# Nanobody Recognition of a DUF4926 Domain Protein

Target, a DUF4926 domain-containing protein from the Terrabacteria group: MNELDVVELAVDVPEEGVKAGEVGTIVLVHGNPVEAYEVEFVNPDGSTLAMFALRPEQIRPVAKPAN

Starting binder, a nanobody (VHH): QVQLQESGGGLVQPGGSLRLSCAASGLTFGIYILSWYRQAPGKERELVATTLLSRPTSQYADSVKGRFTISRDNAKNTVSLQMNSLKPEDTAVYYCNLESYRGKTLDEYWGQGTQVTVSS

This is the structural model for those sequences.
Amino acid sequence: MNELDVVELAVDVPEEGVKAGEVGTIVLVHGNPVEAYEVEFVNPDGSTLAMFALRPEQIRPVAKPAN
Amino acid sequence: QVQLQESGGGLVQPGGSLRLSCAASGLTFGIYILSWYRQAPGKERELVATTLLSRPTSQYADSVKGRFTISRDNAKNTVSLQMNSLKPEDTAVYYCNLESYRGKTLDEYWGQGTQVTVSS
């Protein structure tokens, strides 16, 4: 997973006000090899709902249409 | 209704520069990712550069790194591609692409394209 990838939260993070299934965008990759991803989640109006670091196992990619 | 309009294409000498613009209208909410693609005759369309609309997070194809810069105009929902040190192999129709994510629902929009020709 890389910057600009769209991802789905795999677990609830209630301290940040987001639940499993919330969709966000990777805005920064921490570490090499990867230790964490900084993910931005947005409100319906486009403003930032939350932006925080997540471990790779806490997110999964949203598949781009193959076809 | 989302609409994309490219501009800035033209004919330029090798080593020259052009600036493409993509103006987006009809945006509402969600995650928006804007990409520039290009397609030369007889070739498949290829990704050139990508940016978030909300933040200056961007990526480039290896073939254009260091020569092209994607940027956003905060006031106008316009994304530009500054193309420097142009080469004949950069000749293509350049397309603006917008991906709109509302949750997992992806909507995709394309502009009409603008021709870039690099030739002496």

## The site and the loops that meet it

The target chain shown may be one domain of a longer protein. Residues in both chains are numbered sequentially from the first one shown. Every structure and every effect on binding described here was computed, by asking how favorably a structure prediction model rated the interface; nothing was measured.

The site combines several kinds of surface. Its strands offer nonpolar side chains, among them the target's L4, V6, V27 and M51, with G24 and T25 close by. Acidic residues E3, E8 and E40 lie among them. One loop contributes P44, D45 and G46, and the stretch near the C-terminus adds V62, A63, K64 and P65.

All three binder loops took part in the starting interface. In CDR1, F29 lay against the target's P44 and D45, and I31 against V23 and G24. In CDR2, T50, T57 and Q59 all met L4, L52 met T25, and S54 and R55 both engaged E40. In CDR3, Y101 covered V6, K104 formed a salt bridge with E8, and L106 rested on P65. This design was the first reference, the design against which each new mutation was judged.

## CDR2 over L4, V27 and E40

The first round made a single mutation, T57V. In the reference, T57 packed against the target's E3, L4 and V27. T57V seemed to enhance the predicted affinity, so it was carried forward. V57 kept its contacts with L4 and V27 but gave up E3, while the binder's L106 gained contact with K64. A likely reason is polarity: valine is fully nonpolar, which suits L4 and V27 better than threonine's hydroxyl does.

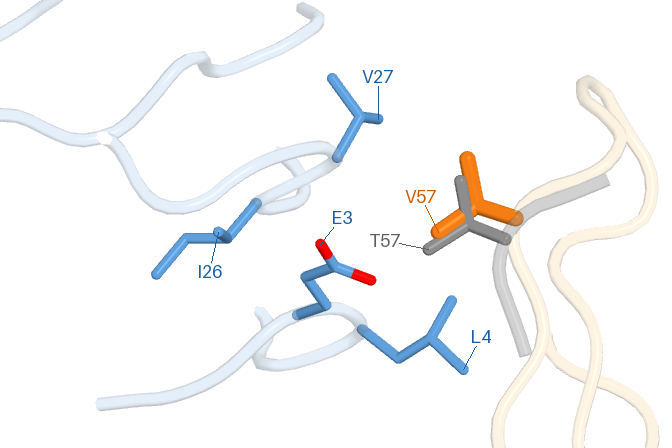
Close-up of T57V, with the old side chain in gray, the new one in orange and target residues including E3, L4 and V27 in blue. Each close-up shows one of several predicted models, with close polar atoms joined by dashes; only those that persist from model to model count as bonds in the text.

The next round combined T50N with R55G. T50 packed on the target's L4. R55 packed on E40 and M51, formed a salt bridge with E40 and hydrogen-bonded to T48. The predicted interaction between the target and this double variant suffered, and the reference stayed as it was. N50 still met L4, but G55 had no steady contact with the target. Q59 also exchanged a hydrogen bond to E3 for simple packing. Glycine has no side chain with which to pair with E40, which probably contributed, although the two mutations were not separated.

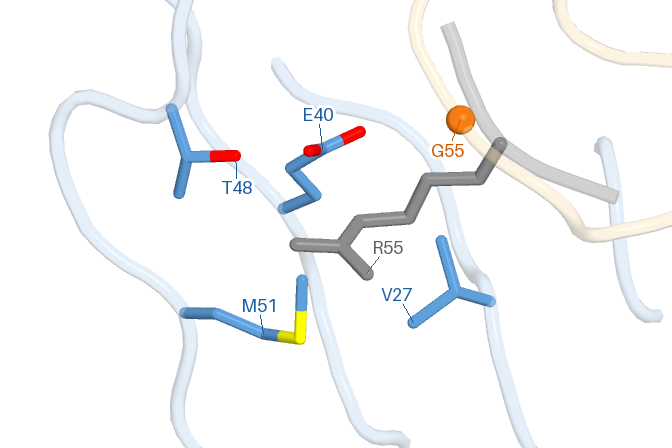
Close-up of R55G beside the target's V27, E40, T48 and M51.

## CDR3 beside K64 and P65

Attention then moved to T105V, at a CDR3 position where the threonine had no steady contact with the target. Predicted recognition of the target by the T105V variant was about equal to that of the reference, which was kept. V105 made no steady contact either, so the swap from a polar to a nonpolar side chain probably had little at the interface to act on.

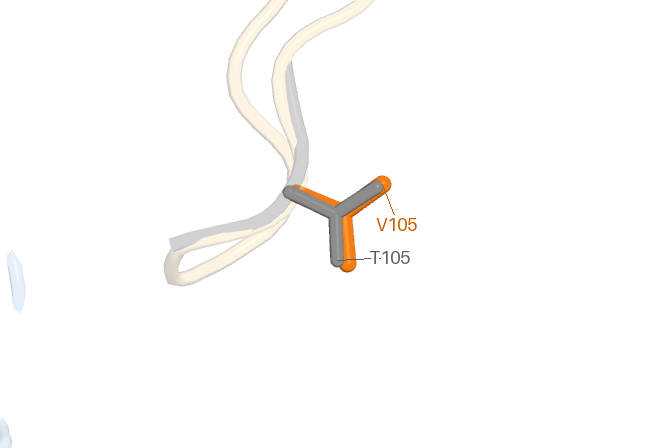
Close-up of T105V, where no target residue is close enough to be drawn.

E99P came next. E99 formed a salt bridge with the target's K64. Predicted affinity after E99P stood far below that of the reference, so the mutation was dropped. P99 packed on P65 instead, and L106 lost its contact with K64. Proline's ring restricts the backbone, and a poorer fit of the loop is a plausible cause that the new P65 contact did not offset.

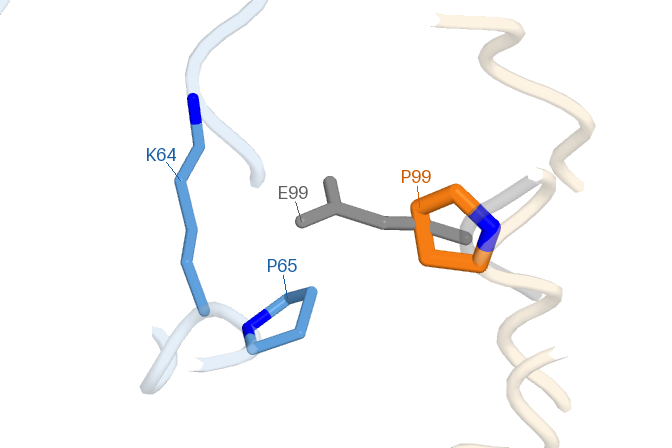
Close-up of E99P beside the target's K64 and P65.

## E40 and P65, one loop apart

The following round returned to CDR2 with S54A and R55K together. S54 hydrogen-bonded to the target's E40, while R55 held the same residue through a salt bridge, packed on E40 and M51, and hydrogen-bonded to T48. In terms of binding the target, the pair presumably made the binder far inferior to the reference, which remained in place. The model could no longer place the variant with confidence, so there are no new contacts to read. Lysine keeps the positive charge, but alanine cannot hydrogen-bond through its side chain, and the loss of that bond to E40 may have mattered. The pair does not show which change did the harm.

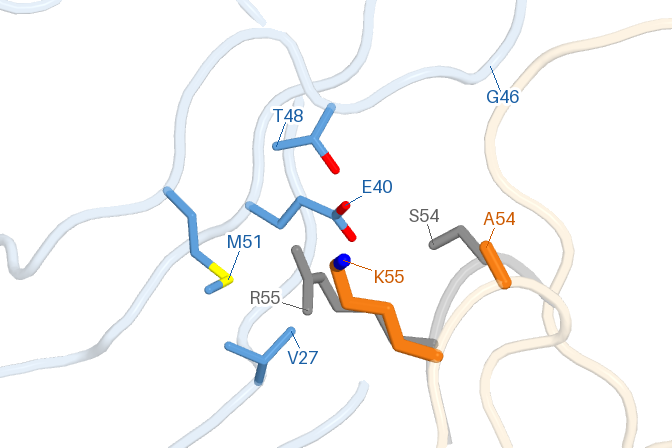
Close-up of S54A and R55K beside target residues including E40, T48 and M51.

In CDR3, L106V was tried alone. L106 packed on the target's K64 and P65. Applied to this binder, L106V was predicted to yield a binder equivalent to the reference, and it was not carried forward. V106 kept P65 but not K64, and K104 lost a contact with V62. Valine is smaller than leucine yet equally nonpolar, which may be enough for P65.

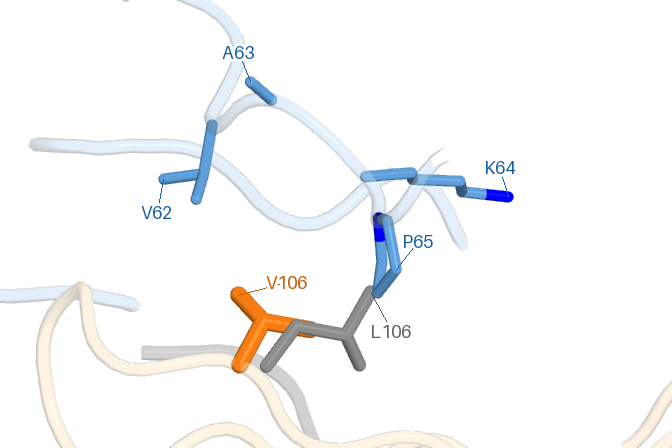
Close-up of L106V beside the target's V62, A63, K64 and P65.

## I31, F29 and their CDR2 neighbors

The next round paired I31T with T51V. I31 packed on the target's V6, V23 and G24, whereas T51 made only marginal contact with L4. Together the mutations seemed to diminish predicted affinity greatly, and the reference stood. T31 was left with faint contacts to T25 and V42, while V51 touched L4 as lightly as T51 had. F29 picked up D45 and Q59 picked up E3, but K104 lost V62. Threonine is smaller and more polar than isoleucine, a poor match for a nonpolar patch, so I31T is the likelier source of the loss, though the pair does not prove it.

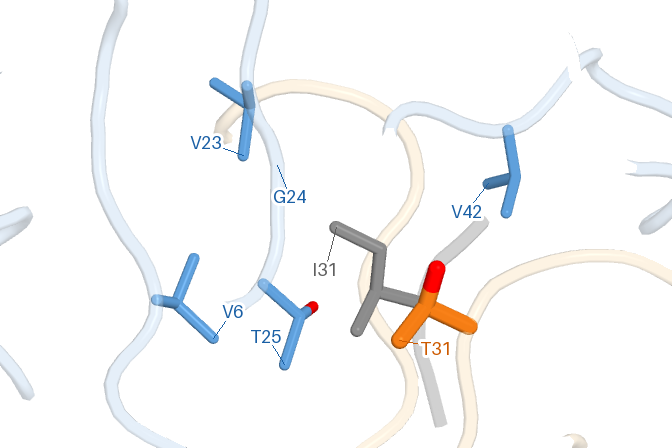
Close-up of I31T beside the target's V6, V23, G24, T25 and V42.

I31L was then combined with V57P. I31 covered V6, V23 and G24 on the target, and V57 packed on L4 and V27. The predicted interaction between the target and this variant suffered badly, and neither mutation was kept. No reliable placement of the variant emerged. Leucine is as nonpolar as isoleucine, so proline's restriction of the backbone at position 57 is a reasonable suspect, but only a suspect.

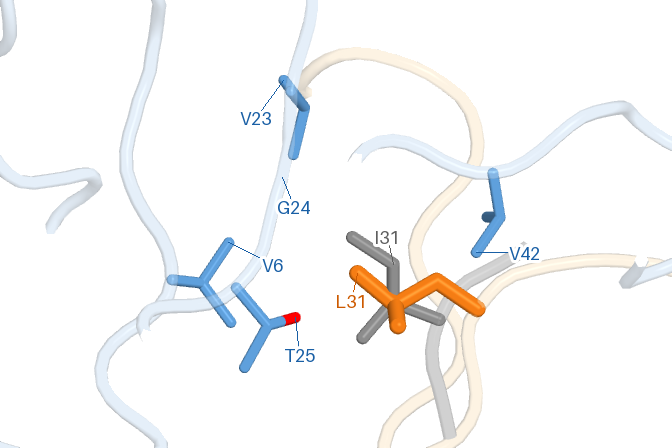
Close-up of I31L beside the target's V6, V23, G24, T25 and V42.

T50W followed as a single mutation, replacing the threonine that packed on the target's L4. In the T50W variant, recognition of the target was predicted to be far poorer than in the reference, which was retained. The variant could not be placed confidently. Tryptophan is much larger than threonine, and the space beside L4 probably cannot take that bulk.

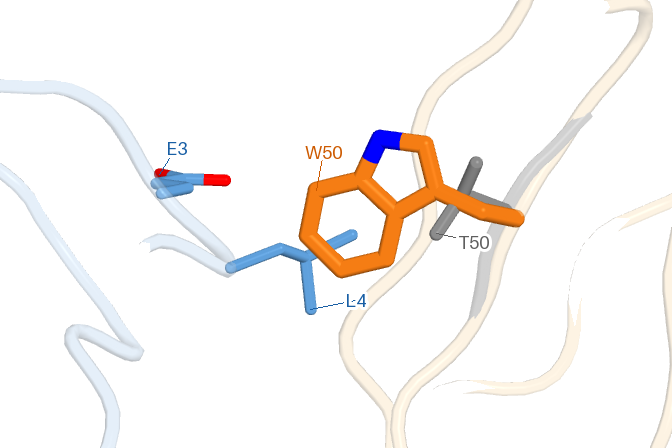
Close-up of T50W beside the target's E3 and L4, with the variant laid onto the earlier design's pose.

Next came F29M, in CDR1, where F29 packed on the target's P44. Predicted affinity after F29M stood about level with that of the reference, and the phenylalanine was kept. M29 packed on P44 as well. Both side chains are large and nonpolar, which may be all this contact requires.

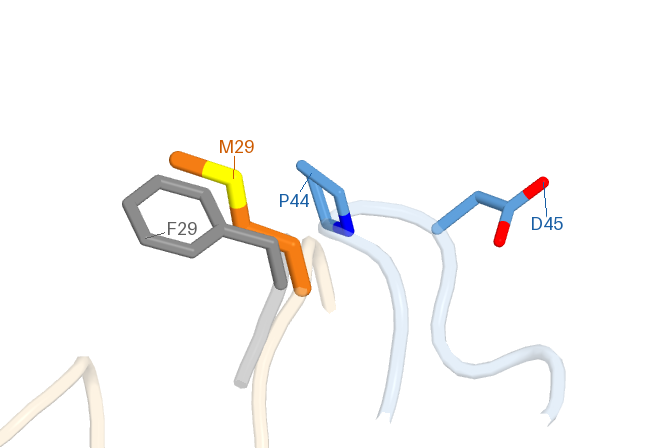
Close-up of F29M beside the target's P44 and D45.

S54D and V57N were then introduced together. S54 hydrogen-bonded to the target's E40, and V57 packed on L4 and V27. In terms of binding the target, the pair presumably made the binder far inferior to the reference, which did not change. Again the model gave no trustworthy placement. Aspartate would bring a negative charge toward the negative E40, a likely source of repulsion, but the effect of V57N cannot be separated from it.

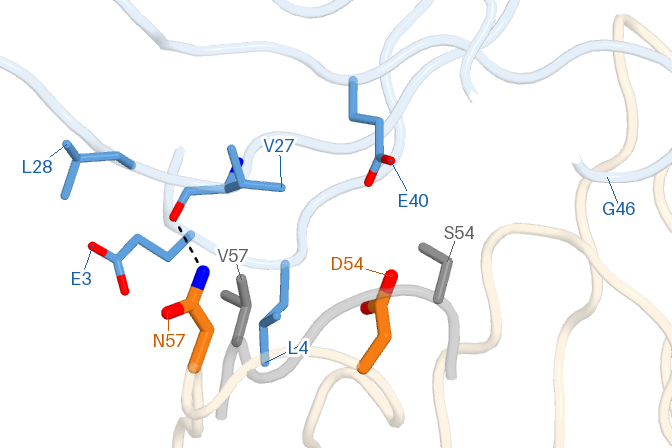
Close-up of S54D and V57N beside target residues including L4, V27 and E40.

I31T returned in another pairing, this time with V57P. The side chains replaced were I31, on the target's V6, V23 and G24, and V57, on L4 and V27. Applied to this binder, the two mutations were predicted to yield a far looser binder of the target, and both were discarded. The placement was too uncertain to show what replaced the old contacts. A polar side chain in place of I31 is one plausible problem, but this pair too leaves the blame shared.

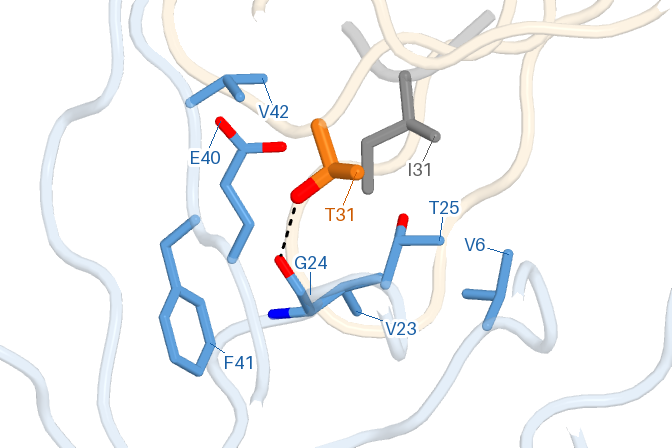
Close-up of I31T beside target residues including V6, V23, G24 and V42.

## E99, Y101 and the C-terminal stretch

S58T and E99L were tested together. S58 brushed lightly against the target's L4, and E99 held a salt bridge with K64. The two mutations seemed to enhance predicted affinity, and both entered the reference. T58 touched E3 and L4, still only lightly. L99 gave up the salt bridge and packed on P65. A nonpolar side chain suits proline, which may explain part of the gain, though the two mutations were not tested apart.

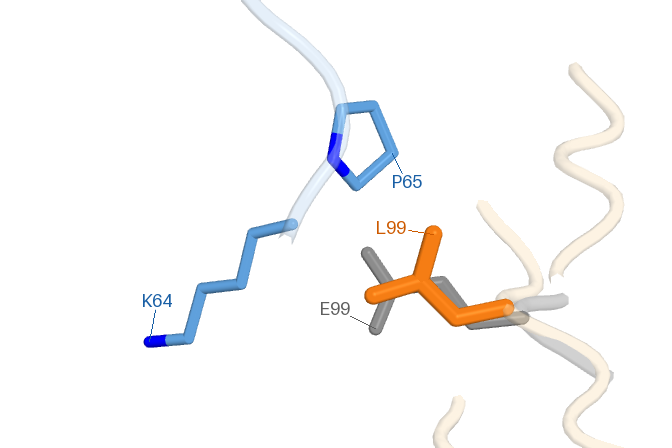
Close-up of E99L beside the target's K64 and P65.

The next pair was F29L with Y101F. F29 packed on the target's P44 and D45, and Y101 packed on V6 and V62. The predicted interaction between the target and this variant suffered severely, so the reference was unchanged. No confident placement was available, and the contacts do not explain so large a loss. Both replacements are nonpolar, and methionine had already been tolerated at position 29.

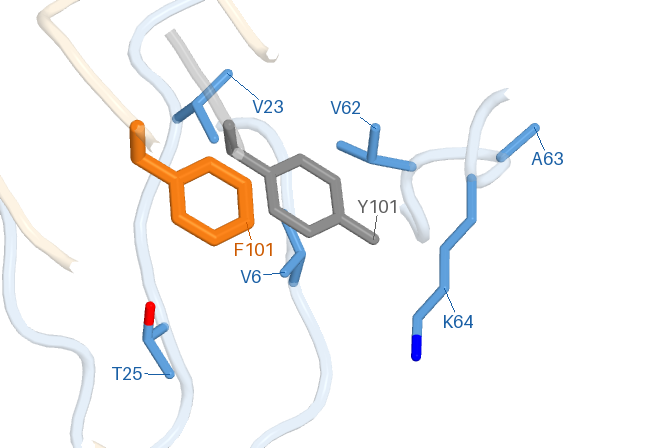
Close-up of Y101F beside target residues including V6, V62, A63 and K64.

## CDR1 facing D45 and G46

Y32R altered a CDR1 residue that had no steady contact with the target. In the Y32R variant, recognition of the target was predicted to be improved over the reference, and R32 was carried forward. It lightly touched D45 and G46, the backbone of G30 gained a hydrogen bond with the backbone of P44, and L106 lost K64. Arginine's positive charge near the negative D45 is a plausible source of the benefit.

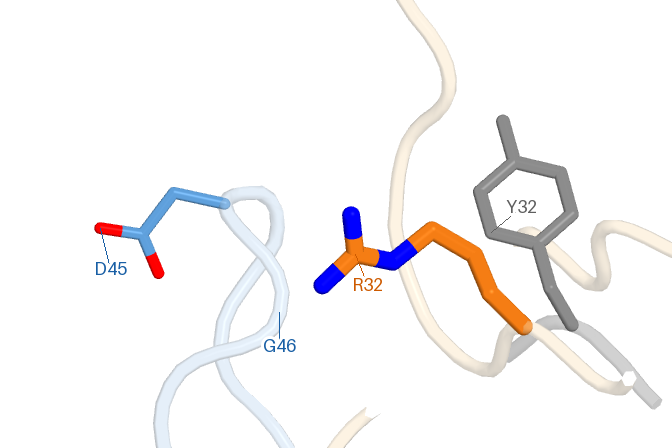
Close-up of Y32R beside the target's D45 and G46.

The same position was changed again with R32T, replacing the arginine that now lay near D45 and G46. Predicted affinity after R32T stood below that of the reference, and R32 stayed. T32 had no steady contact with the target. L106 regained K64, while R55 lost V27. Threonine is uncharged and shorter, so it cannot offer D45 the same attraction.

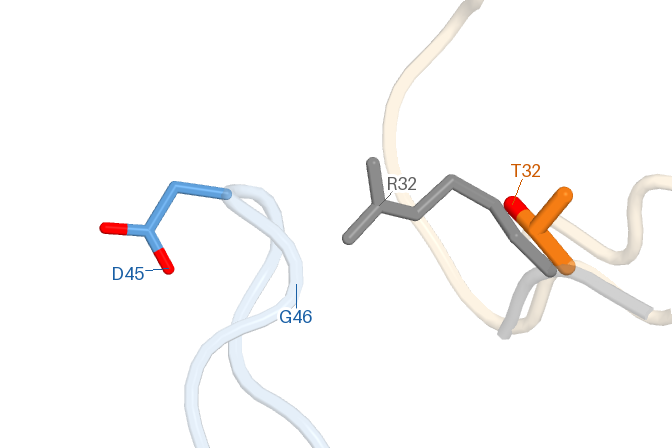
Close-up of R32T beside the target's D45 and G46.

## CDR2 and CDR3 changed together

R55S was combined with L99E, which restored the glutamate originally at position 99. R55 packed on the target's V27, E40 and M51, formed a salt bridge with E40 and hydrogen-bonded to T48; L99 packed on P65. In terms of binding the target, this variant was presumably on par with the reference, which was kept. S55 hydrogen-bonded to E40, and E99 regained its salt bridge with K64. K104 gained V62, but E108 lost P65. Serine is polar enough to keep one link to E40, which may have softened the loss of arginine, but the pair cannot show how the two effects balanced.

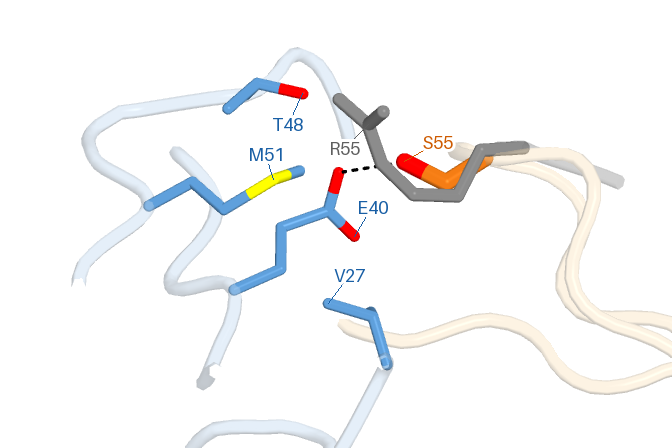
Close-up of R55S beside the target's V27, E40, T48 and M51.

Another pair joined Q59W in CDR2 to L106Y in CDR3. Q59 packed on the target's L4, and L106 packed on P65. Applied to this binder, the two mutations were predicted to yield a tighter binder of the target, and both were carried forward. W59 only grazed L4, while Y106 packed on both K64 and P65. Elsewhere, the side chain of Y101 gained a hydrogen bond to the backbone of A63, and K104 gained V62. Tyrosine's larger aromatic side chain may cover this stretch better than leucine, though Q59W was never separated from it.

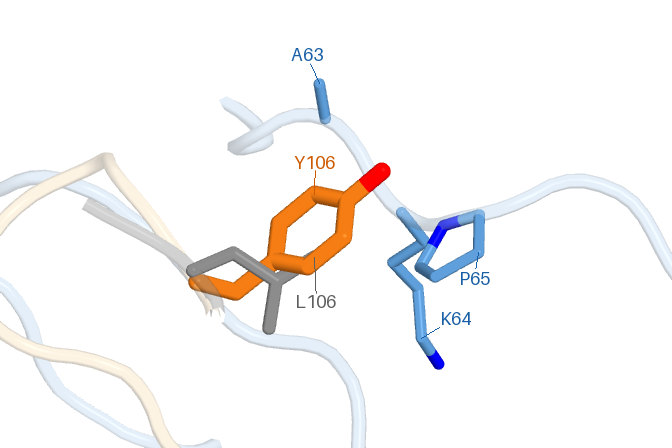
Close-up of L106Y beside the target's A63, K64 and P65.

## The final design

The overall best design is therefore the one carrying Y32R, T57V, S58T, Q59W, E99L and L106Y. It was predicted to bind far better than the starting design.

Final binder: QVQLQESGGGLVQPGGSLRLSCAASGLTFGIRILSWYRQAPGKERELVATTLLSRPVTWYADSVKGRFTISRDNAKNTVSLQMNSLKPEDTAVYYCNLLSYRGKTYDEYWGQGTQVTVSS

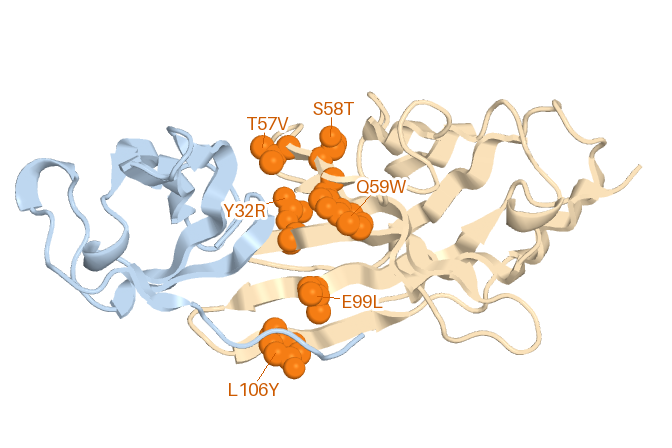
The whole final complex, with the target in pale blue, the binder in pale orange and the side chains that differ from the start as orange spheres.

## What this target wants from a binder

The predictions favor nonpolar side chains where the target is nonpolar. Position 57 does best with valine against L4 and V27; proline and asparagine there appeared only in pairs that failed badly. Position 31 appears to need isoleucine over V6, V23 and G24, since every variant with threonine or leucine there fell far behind, though always with a second mutation present. Position 50 should stay small: tryptophan alone was heavily penalized. Position 29 needs a nonpolar side chain against P44, and methionine serves about as well as phenylalanine.

Charge and polarity matter around the acidic residues. Serine at position 54 hydrogen-bonds to E40, and both pairs that replaced it did very poorly. Arginine at position 55 makes the fullest contact with E40, but serine was tolerated alongside L99E, so that arginine may not be indispensable. K104 pairs with E8 throughout and was never varied. At position 32, arginine near D45 is the clearest charge lesson, because single mutations both to it and away from it point the same way.

Around K64 and P65, the predictions favor broad or nonpolar contact. Tyrosine at 106 and leucine at 99 belong to the best design, although each arrived with a partner. Valine at 106 changed little, and proline at 99 is best avoided. Y101, which reaches V6, V62 and A63, is safest left alone, since its one replacement came in a pair that failed for reasons the contacts do not reveal.